# Nanobody recognition of a RelE/StbE family toxin

The target is a type II toxin-antitoxin system mRNA interferase toxin of the RelE/StbE family, from Cyanophyceae.

Target sequence: MSYEIGFKPSALKEIRKLDEFTRQGIISEIELLADNPRPDGCKKLKGESNLYRIRVLGNYRVVYEIQDRKLIVTVVKVGHRRDVYR

Starting nanobody, numbered sequentially along the chain: QVQLVESGGGLVQAGGSLRLSCAASGSSIEGMAFGWYRQAPGKQRELVATIDDGDITEYADSVKGRFTISRDNAKNTVYLQMNSLKPEDTAVYYCRHFEIRRLFLGSYWGQGTQVTVSS

The predicted pose of the binder on its target:
Amino acid sequence: MSYEIGFKPSALKEIRKLDEFTRQGIISEIELLADNPRPDGCKKLKGESNLYRIRVLGNYRVVYEIQDRKLIVTVVKVGHRRDVYR
Amino acid sequence: QVQLVESGGGLVQAGGSLRLSCAASGSSIEGMAFGWYRQAPGKQRELVATIDDGDITEYADSVKGRFTISRDNAKNTVYLQMNSLKPEDTAVYYCRHFEIRRLFLGSYWGQGTQVTVSS
């Protein structure tokens, strides 16, 4: 594994609210970011931070920050596509 | 510290059935959530079935109606009953547990159990 994965507290709170299938599906996709933080289908978000978004399970989004120098991925937000930018 | 060992895979004709077992040791599975995953050669692992700590089950669309996840707390074992098997179900199958309060990343994946469905 080449990147360490961390979570903002608010992202953990959102993950804990999900049903089990959604939670496990999202976690297993997040785990893949450790080996490839820019998988096919990721989108770099506009702005000054190095933020990316992946789609999981069709309607969910994971927003994360990549720090390549430190080999860290930080999950910032997780939620349904309608709610992830609140 | 729970350890999980998958078994019950094998070679089966299309349309057939298999039951996979996920035997736990180290602590009771009661109150835990579990998932079955599969990985075909050259593909990423995919989640196929989950059972939560209240025994609510959910399934991937590709297996819904054909696969059933269950648990037997007395045997400390989680099962995946697979019916109406298709060649595209060919994969190594893995079970995992998740604890909601502890996210363990970089987690242990066991050796799994091979399921091969011939046409």
């Amino acid at each position: 594994m080449s990147y360490e994965i961390g979570f903002k507290p608010s992202a953990l709170k959102e993950i804990r609210k999900l049903d089990e299938f959604t939670r496990q599906g999202i976690i297993s996709e997040i785990e893949l970011l450790a080996d490839n933080p820019r998988p096919d289908g990721c989108k770099k978000l506009k702005g000054e931070s190095n933020l990316y978004r992946i789609r999981v399970l069709g309607n969910y989004r994971v927003v994360y920050e990549i720090q390549d120098r430190k080999l860290i991925v930080t999950v910032v937000k997780v939620g349904h596509r309608r709610d992830v930018y609140r | 510290q729970v350890q999980l060992v998958e078994s019950g895979g094998g070679l089966v004709q299309a349309g057939g059935s298999l039951r996979l077992s996920c035997a736990a040791s180290g602590s009771s599975i009661e109150g835990m959530a579990f998932g079955w995953y599969r990985q075909a050669p050259g593909k990423q692992r995919e989640l196929v079935a989950t059972i939560d700590d209240g025994d609510i089950t959910e399934y991937a669309d590709s297996v819904k109606g054909r696969f059933t996840i269950s648990r037997d707390n007395a045997k400390n074992t989680v099962y995946l009953q697979m019916n109406s098997l298709k060649p595209e179900d060919t994969a190594v199958y893995y079970c995992r547990h998740f604890e909601i309060r502890r996210l363990f990343l970089g987690s242990y994946w066991g050796q799994g159990t091979q399921v091969t469905v011939s046409s």

The structures and the effects on binding described here all come from computation, not from measurement.

## Contacts along the target helix

The first mutant carries R96L, in the binder's CDR3 loop, where the arginine forms a salt bridge with E31 on a target helix. The substitution is expected to reduce affinity greatly, and the starting design remains the running best. With leucine in place, the binder cannot be positioned reliably on the target. Leucine has neither the charge nor the reach of arginine, which suggests that the salt bridge is an important anchor.

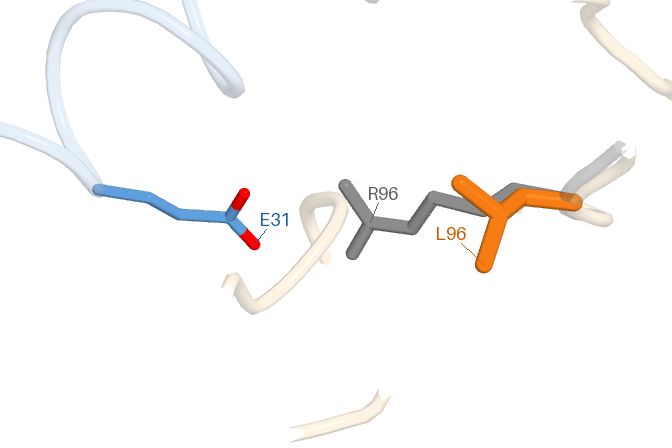
R96L is overlaid on the earlier pose beside target E31, with the old side chain in gray, the new one in orange and the target in blue. Each close-up shows one of several predicted models, with close polar atoms joined by dashes; some don't hold up in repeat predictions, and the text doesn't count them.

D53G+R101E alters CDR2 and CDR3 together. Binder D53 has no consistent partner on the target, while R101 only grazes target R16. This mutant comes out ahead in the prediction and becomes the running best. G53 makes no regular contact either, E101 still grazes R16, and binder F98 gains contact with target R23. Exchanging a positive charge for a negative one near an arginine plausibly helps, but the two substitutions cannot be judged separately.

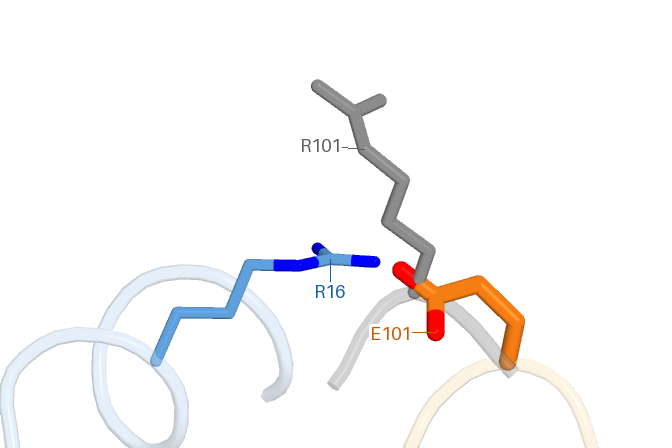
R101E is shown near target R16, with the old binder overlaid on the new pose.

T50N replaces a CDR2 threonine that rests against target F21 and Q24. Predicted affinity falls sharply, so threonine stays. The mutant has no dependable binding geometry. Asparagine is more polar and lacks the methyl group of threonine, and it probably fits poorly beside the aromatic ring of F21.

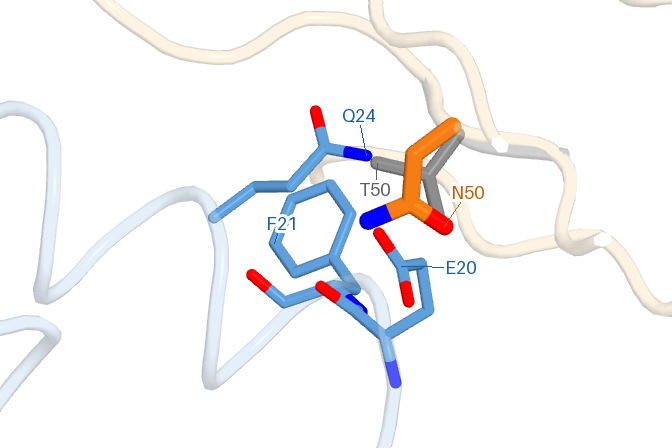
T50N is overlaid on the earlier pose with target E20, F21 and Q24.

In M32K+L103I, the CDR1 methionine has no lasting target contact, whereas the CDR3 leucine lies against target F7 and I27. The pair is expected to enhance affinity, and both substitutions are carried forward. K32 finds no regular partner, and I103 meets the same hydrophobic residues as leucine, so the contacts do not explain the gain.

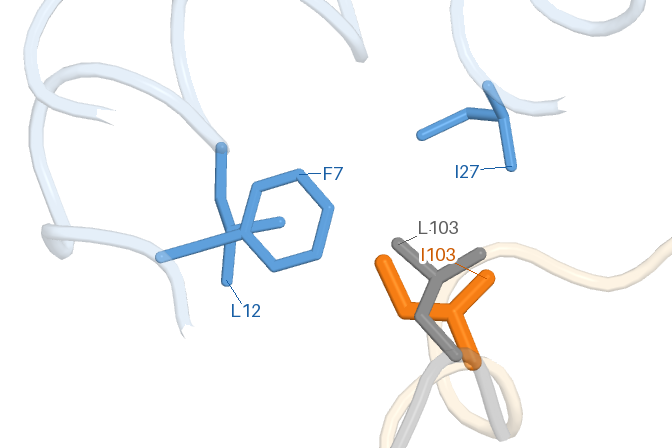
L103I is shown with target F7, L12 and I27.

## CDR2 and the start of the helix

E58Q removes a charge from CDR2. The glutamate touches target D19 and F21, which puts its carboxylate close to the like charge of D19. The mutant comes out ahead in the prediction and takes over as the running best. Q58 keeps those contacts and adds hydrogen bonds to D19 and to the backbone of target E20 and F21, while binder T50 now reaches E20. The likely reason is that an amide of nearly the same size turns repulsion into hydrogen bonding.

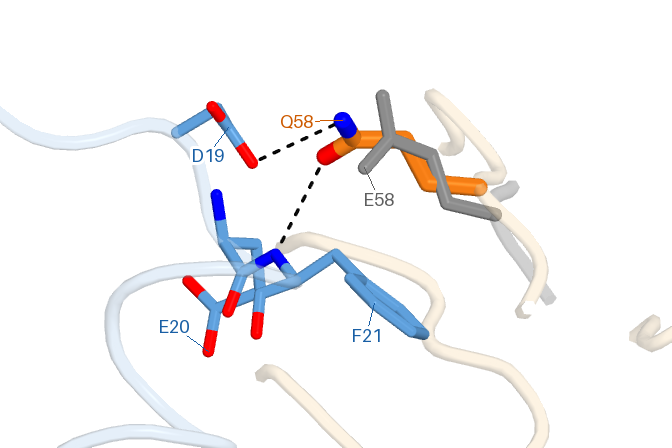
E58Q is shown with target D19, E20 and F21.

Q58W+S107N replaces that glutamine along with a CDR3 serine that hydrogen-bonds to target E31. The prediction puts this mutant far behind, and neither substitution is kept. No reliable complex emerges. A bulky indole is unlikely to reproduce the hydrogen bonds of glutamine around target D19, although this mutant alone cannot assign the loss to either position.

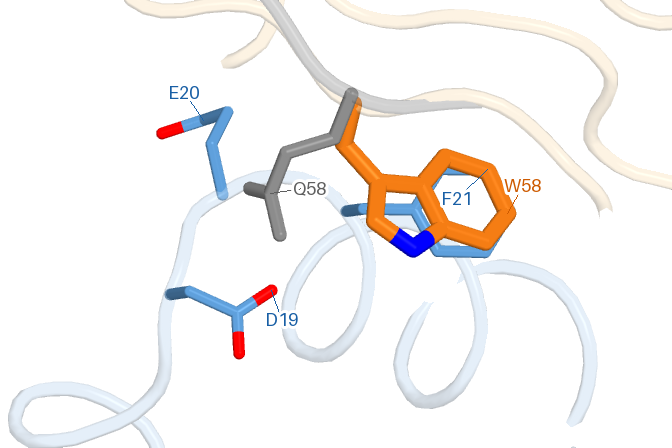
Q58W is overlaid on the earlier pose with target D19, E20 and F21.

## CDR3 between helix and strand

F98Q+F104M exchanges two aromatic residues of CDR3. Binder F98 lies across target R23, Q24 and I27, and binder F104 touches target F7 and L12. A large reduction in affinity is expected, so both phenylalanines remain. Q98 loses R23 and M104 loses L12. Elsewhere, binder I100 gains target F7 and binder I103 gains target E31, while binder A60 parts from target F21. The rings probably cover nonpolar surface better than their flexible replacements, though their separate shares are unknown.

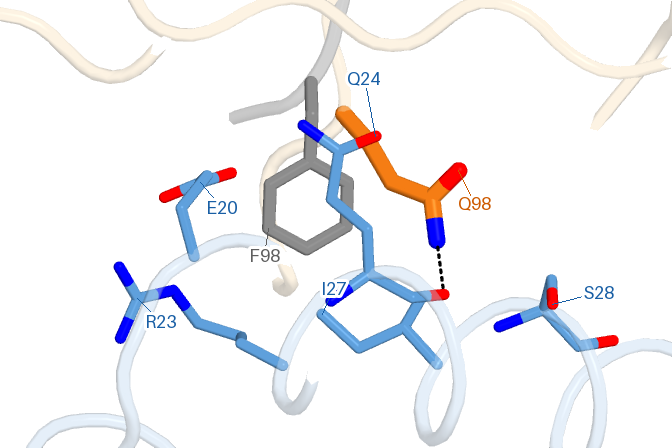
F98Q is shown with target E20, R23, Q24, I27 and S28.

I103L restores the original leucine where the binder's isoleucine contacts target F7 and I27. Predicted affinity is essentially unchanged, and the running best keeps I103. Leucine retains F7 but not I27, apparently at little cost. Since either isomer serves, M32K may account for the earlier gain from M32K+L103I, although it is never tested alone.

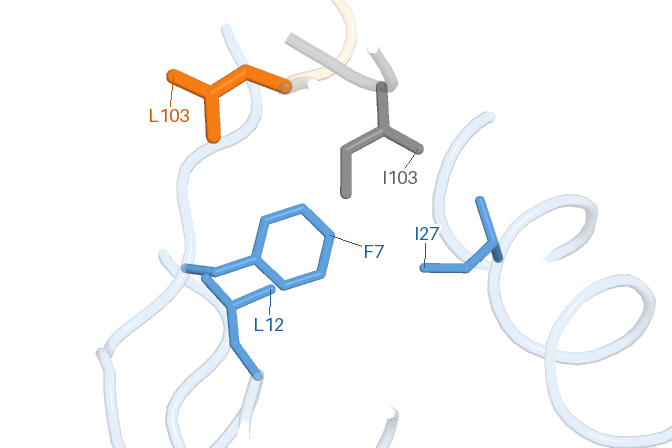
I103L is shown with target F7, L12 and I27.

I100W+S107R enlarges two CDR3 side chains: an isoleucine that touches target I15 and R16, and the serine bonded to target E31. The mutant comes out far behind in the prediction and is set aside. Yet W100 spreads over target L12, I15, R16, R23 and I27, and R107 leans on E31 and forms a salt bridge with target D35. Binder F104 also gains target I5, while binder T50 loses target E20. The added contacts do not account for the result. Crowding is one possible cause, and a broader footprint need not mean a better fit.

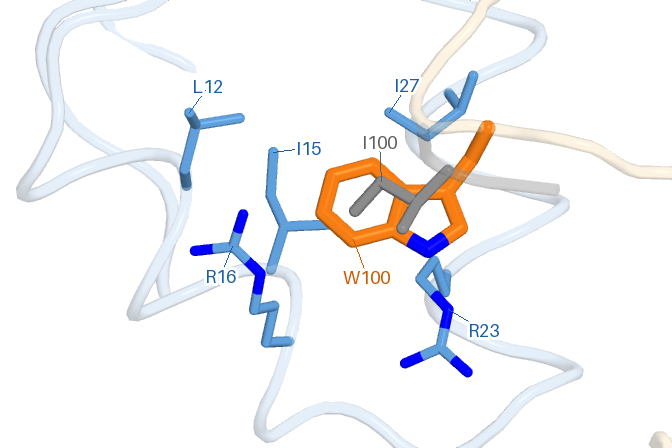
I100W is shown with target L12, I15, R16, R23 and I27.

## CDR1 and CDR2 facing target F21 and Q24

Y59F removes the hydroxyl from a CDR2 tyrosine that only brushes target F21. The mutant comes out about level in the prediction, and tyrosine is retained. Phenylalanine makes the same glancing contact, so the hydroxyl appears to contribute little.

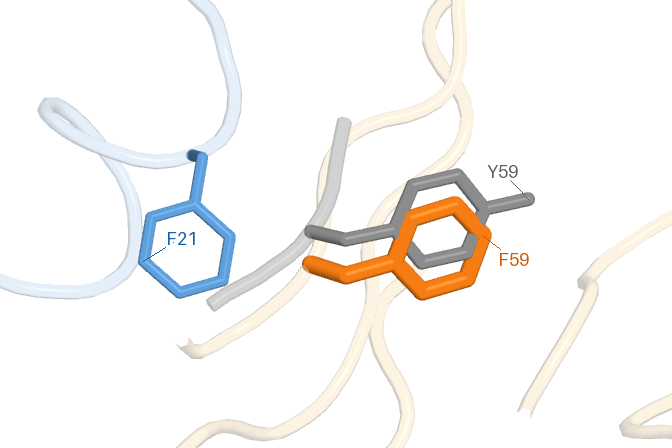
Y59F is shown beside target F21.

G35F puts a ring on a CDR1 glycine that lies just within reach of target Q24. It is expected to reduce affinity severely and is not adopted. The placement of this mutant on the target is uncertain. Glycine probably leaves room for the helix or for neighboring binder side chains, and a phenyl group would intrude on that space.

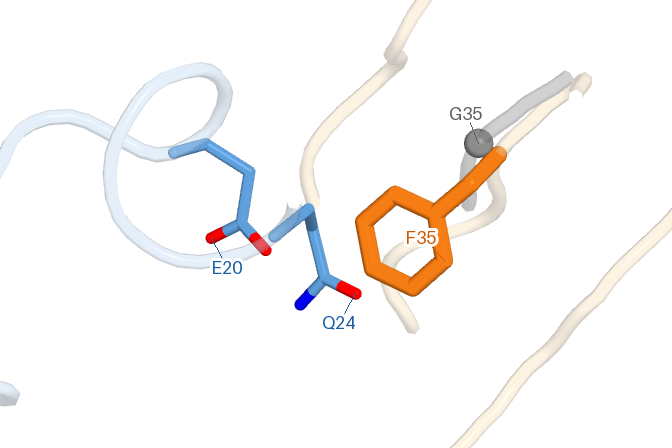
G35F is shown with target E20 and Q24.

Y59W+S107N changes both the binder tyrosine at the edge of target F21 and the serine that hydrogen-bonds to target E31. Expected affinity hardly moves, and the running best stands. W59 still skims F21, and N107 has only a faint contact with E31. Binder Q44 gains target L32, while binder T50 loses target E20. The serine's hydrogen bond thus seems dispensable here, which points to Q58W as the likelier cause of the loss in Q58W+S107N.

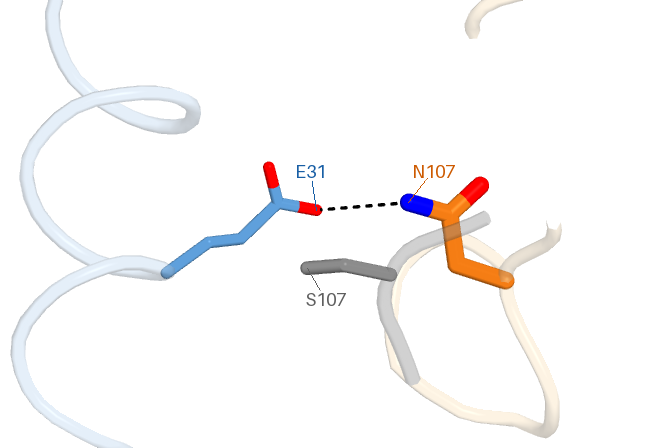
S107N is shown beside target E31.

A33Y+G35V adds bulk to CDR1, where the alanine sits against target E20 and the glycine lies near target Q24. In the prediction the pair falls far behind, so the small residues stay. No well-defined binding arrangement is found. As with G35F, steric obstruction is a reasonable inference, but either substitution or both could be responsible.

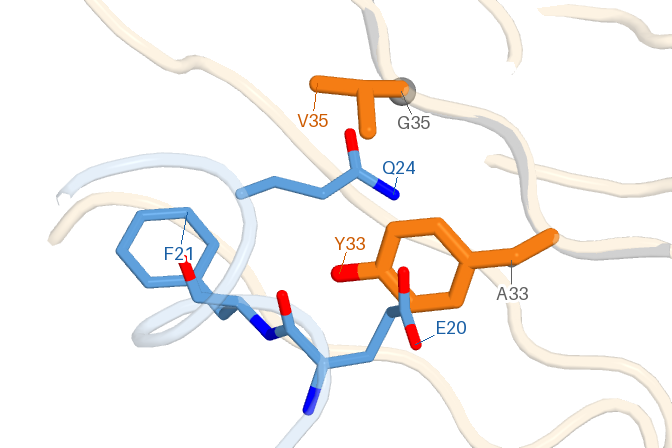
A33Y+G35V is overlaid on the earlier pose with target E20, F21 and Q24.

Y59L gives up the aromatic ring at the binder's marginal contact with target F21. No appreciable change in affinity is predicted, and Y59 remains. Leucine touches F21 just as lightly. With phenylalanine, tryptophan and leucine all tolerated, this position appears to contribute little to recognition.

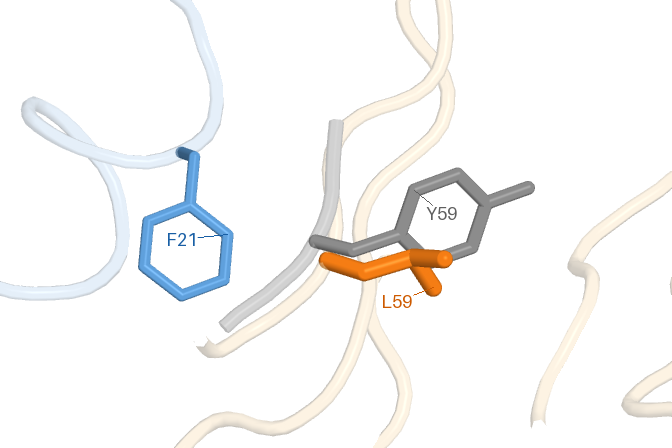
Y59L is shown beside target F21.

## CDR3 along the target strand

G106Q adds a side chain to a CDR3 glycine that has no regular contact with the target. The substitution is expected to enhance affinity greatly, and the mutant becomes the running best. Q106 has no regular partner either, but contacts change elsewhere. Binder I103 trades its packing against target F7 for a hydrogen bond between their backbones, and binder I100 moves from target I15 to F7. Binder Y37 gains a hydrogen bond to the backbone of target Q24, while the backbone of binder F34 loses its bond to Q24. The effect is probably indirect: replacing a flexible glycine may favor a loop shape that pairs with the target strand.

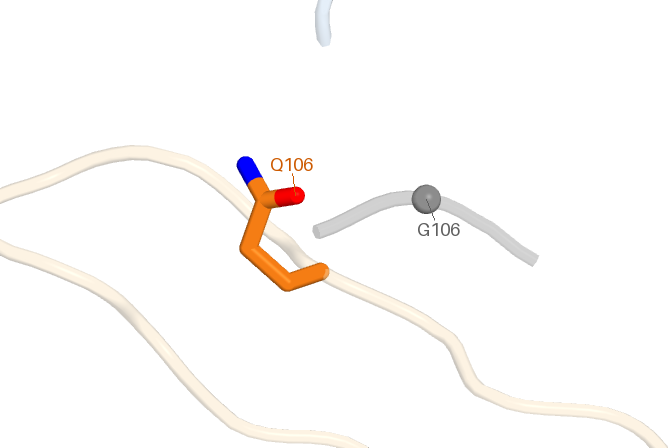
G106Q is shown with no target residue close enough to be drawn.

F104L shrinks a CDR3 side chain that, in the running best, now lies over target E4 and G6. This mutant comes out behind in the prediction, and phenylalanine is kept. Leucine makes only slight contact with target E4, I5 and G6. A flat ring probably covers the strand surface left open by a glycine better than a shorter, branched side chain can.

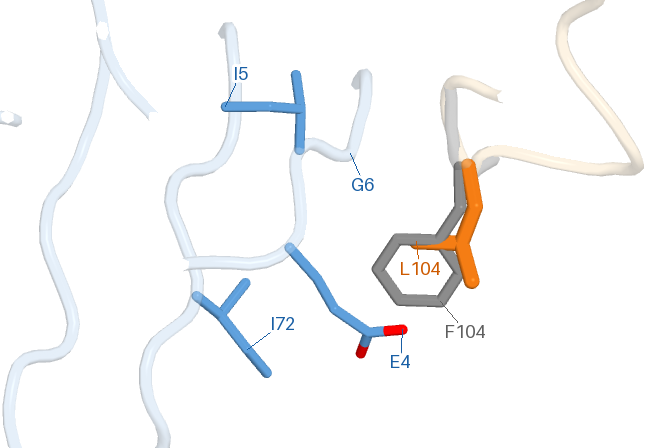
F104L is shown with target E4, I5, G6 and I72.

## The whole interface

The best design overall carries M32K+D53G+E58Q+R101E+L103I+G106Q. It comes out far ahead of the starting nanobody in the prediction, and its interface is modelled with confidence.

Final sequence: QVQLVESGGGLVQAGGSLRLSCAASGSSIEGKAFGWYRQAPGKQRELVATIDGGDITQYADSVKGRFTISRDNAKNTVYLQMNSLKPEDTAVYYCRHFEIERIFLQSYWGQGTQVTVSS

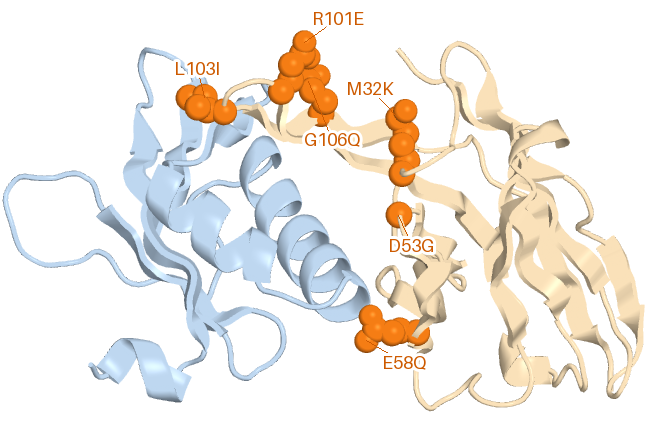
The final complex is shown with the target in pale blue, the binder in pale orange and the side chains that differ from the start as orange spheres.

The predictions favor a binder that holds the target helix at both ends. Binder position 96 calls for a long, positive side chain opposite target E31, and position 58 for a neutral amide that can hydrogen-bond to target D19 and the adjoining backbone. Between them, a compact T50 suits target F21 and Q24, and an aromatic F98 appears to suit target R23 and I27, though it is changed only as part of a pair. Binder Y37, L47 and D52 also line the helix but are untested.

Along the target strand, the favored CDR3 pairs the backbones of I103 and L105 with target F7 and I5. It places I100 against target F7 and L12, lays an aromatic F104 over target E4 and G6, and has glutamine in place of glycine at position 106. Binder position 59 tolerates varied hydrophobic residues, and position 103 accepts leucine or isoleucine.

The predictions argue against losing the binder's charge at 96 or its ring at 104, placing an acid at 58 or asparagine at 50, and adding bulk at 35. On the weaker evidence of paired substitutions, they also discourage large aromatic residues at 33, 58 and 100, and arginine at 107.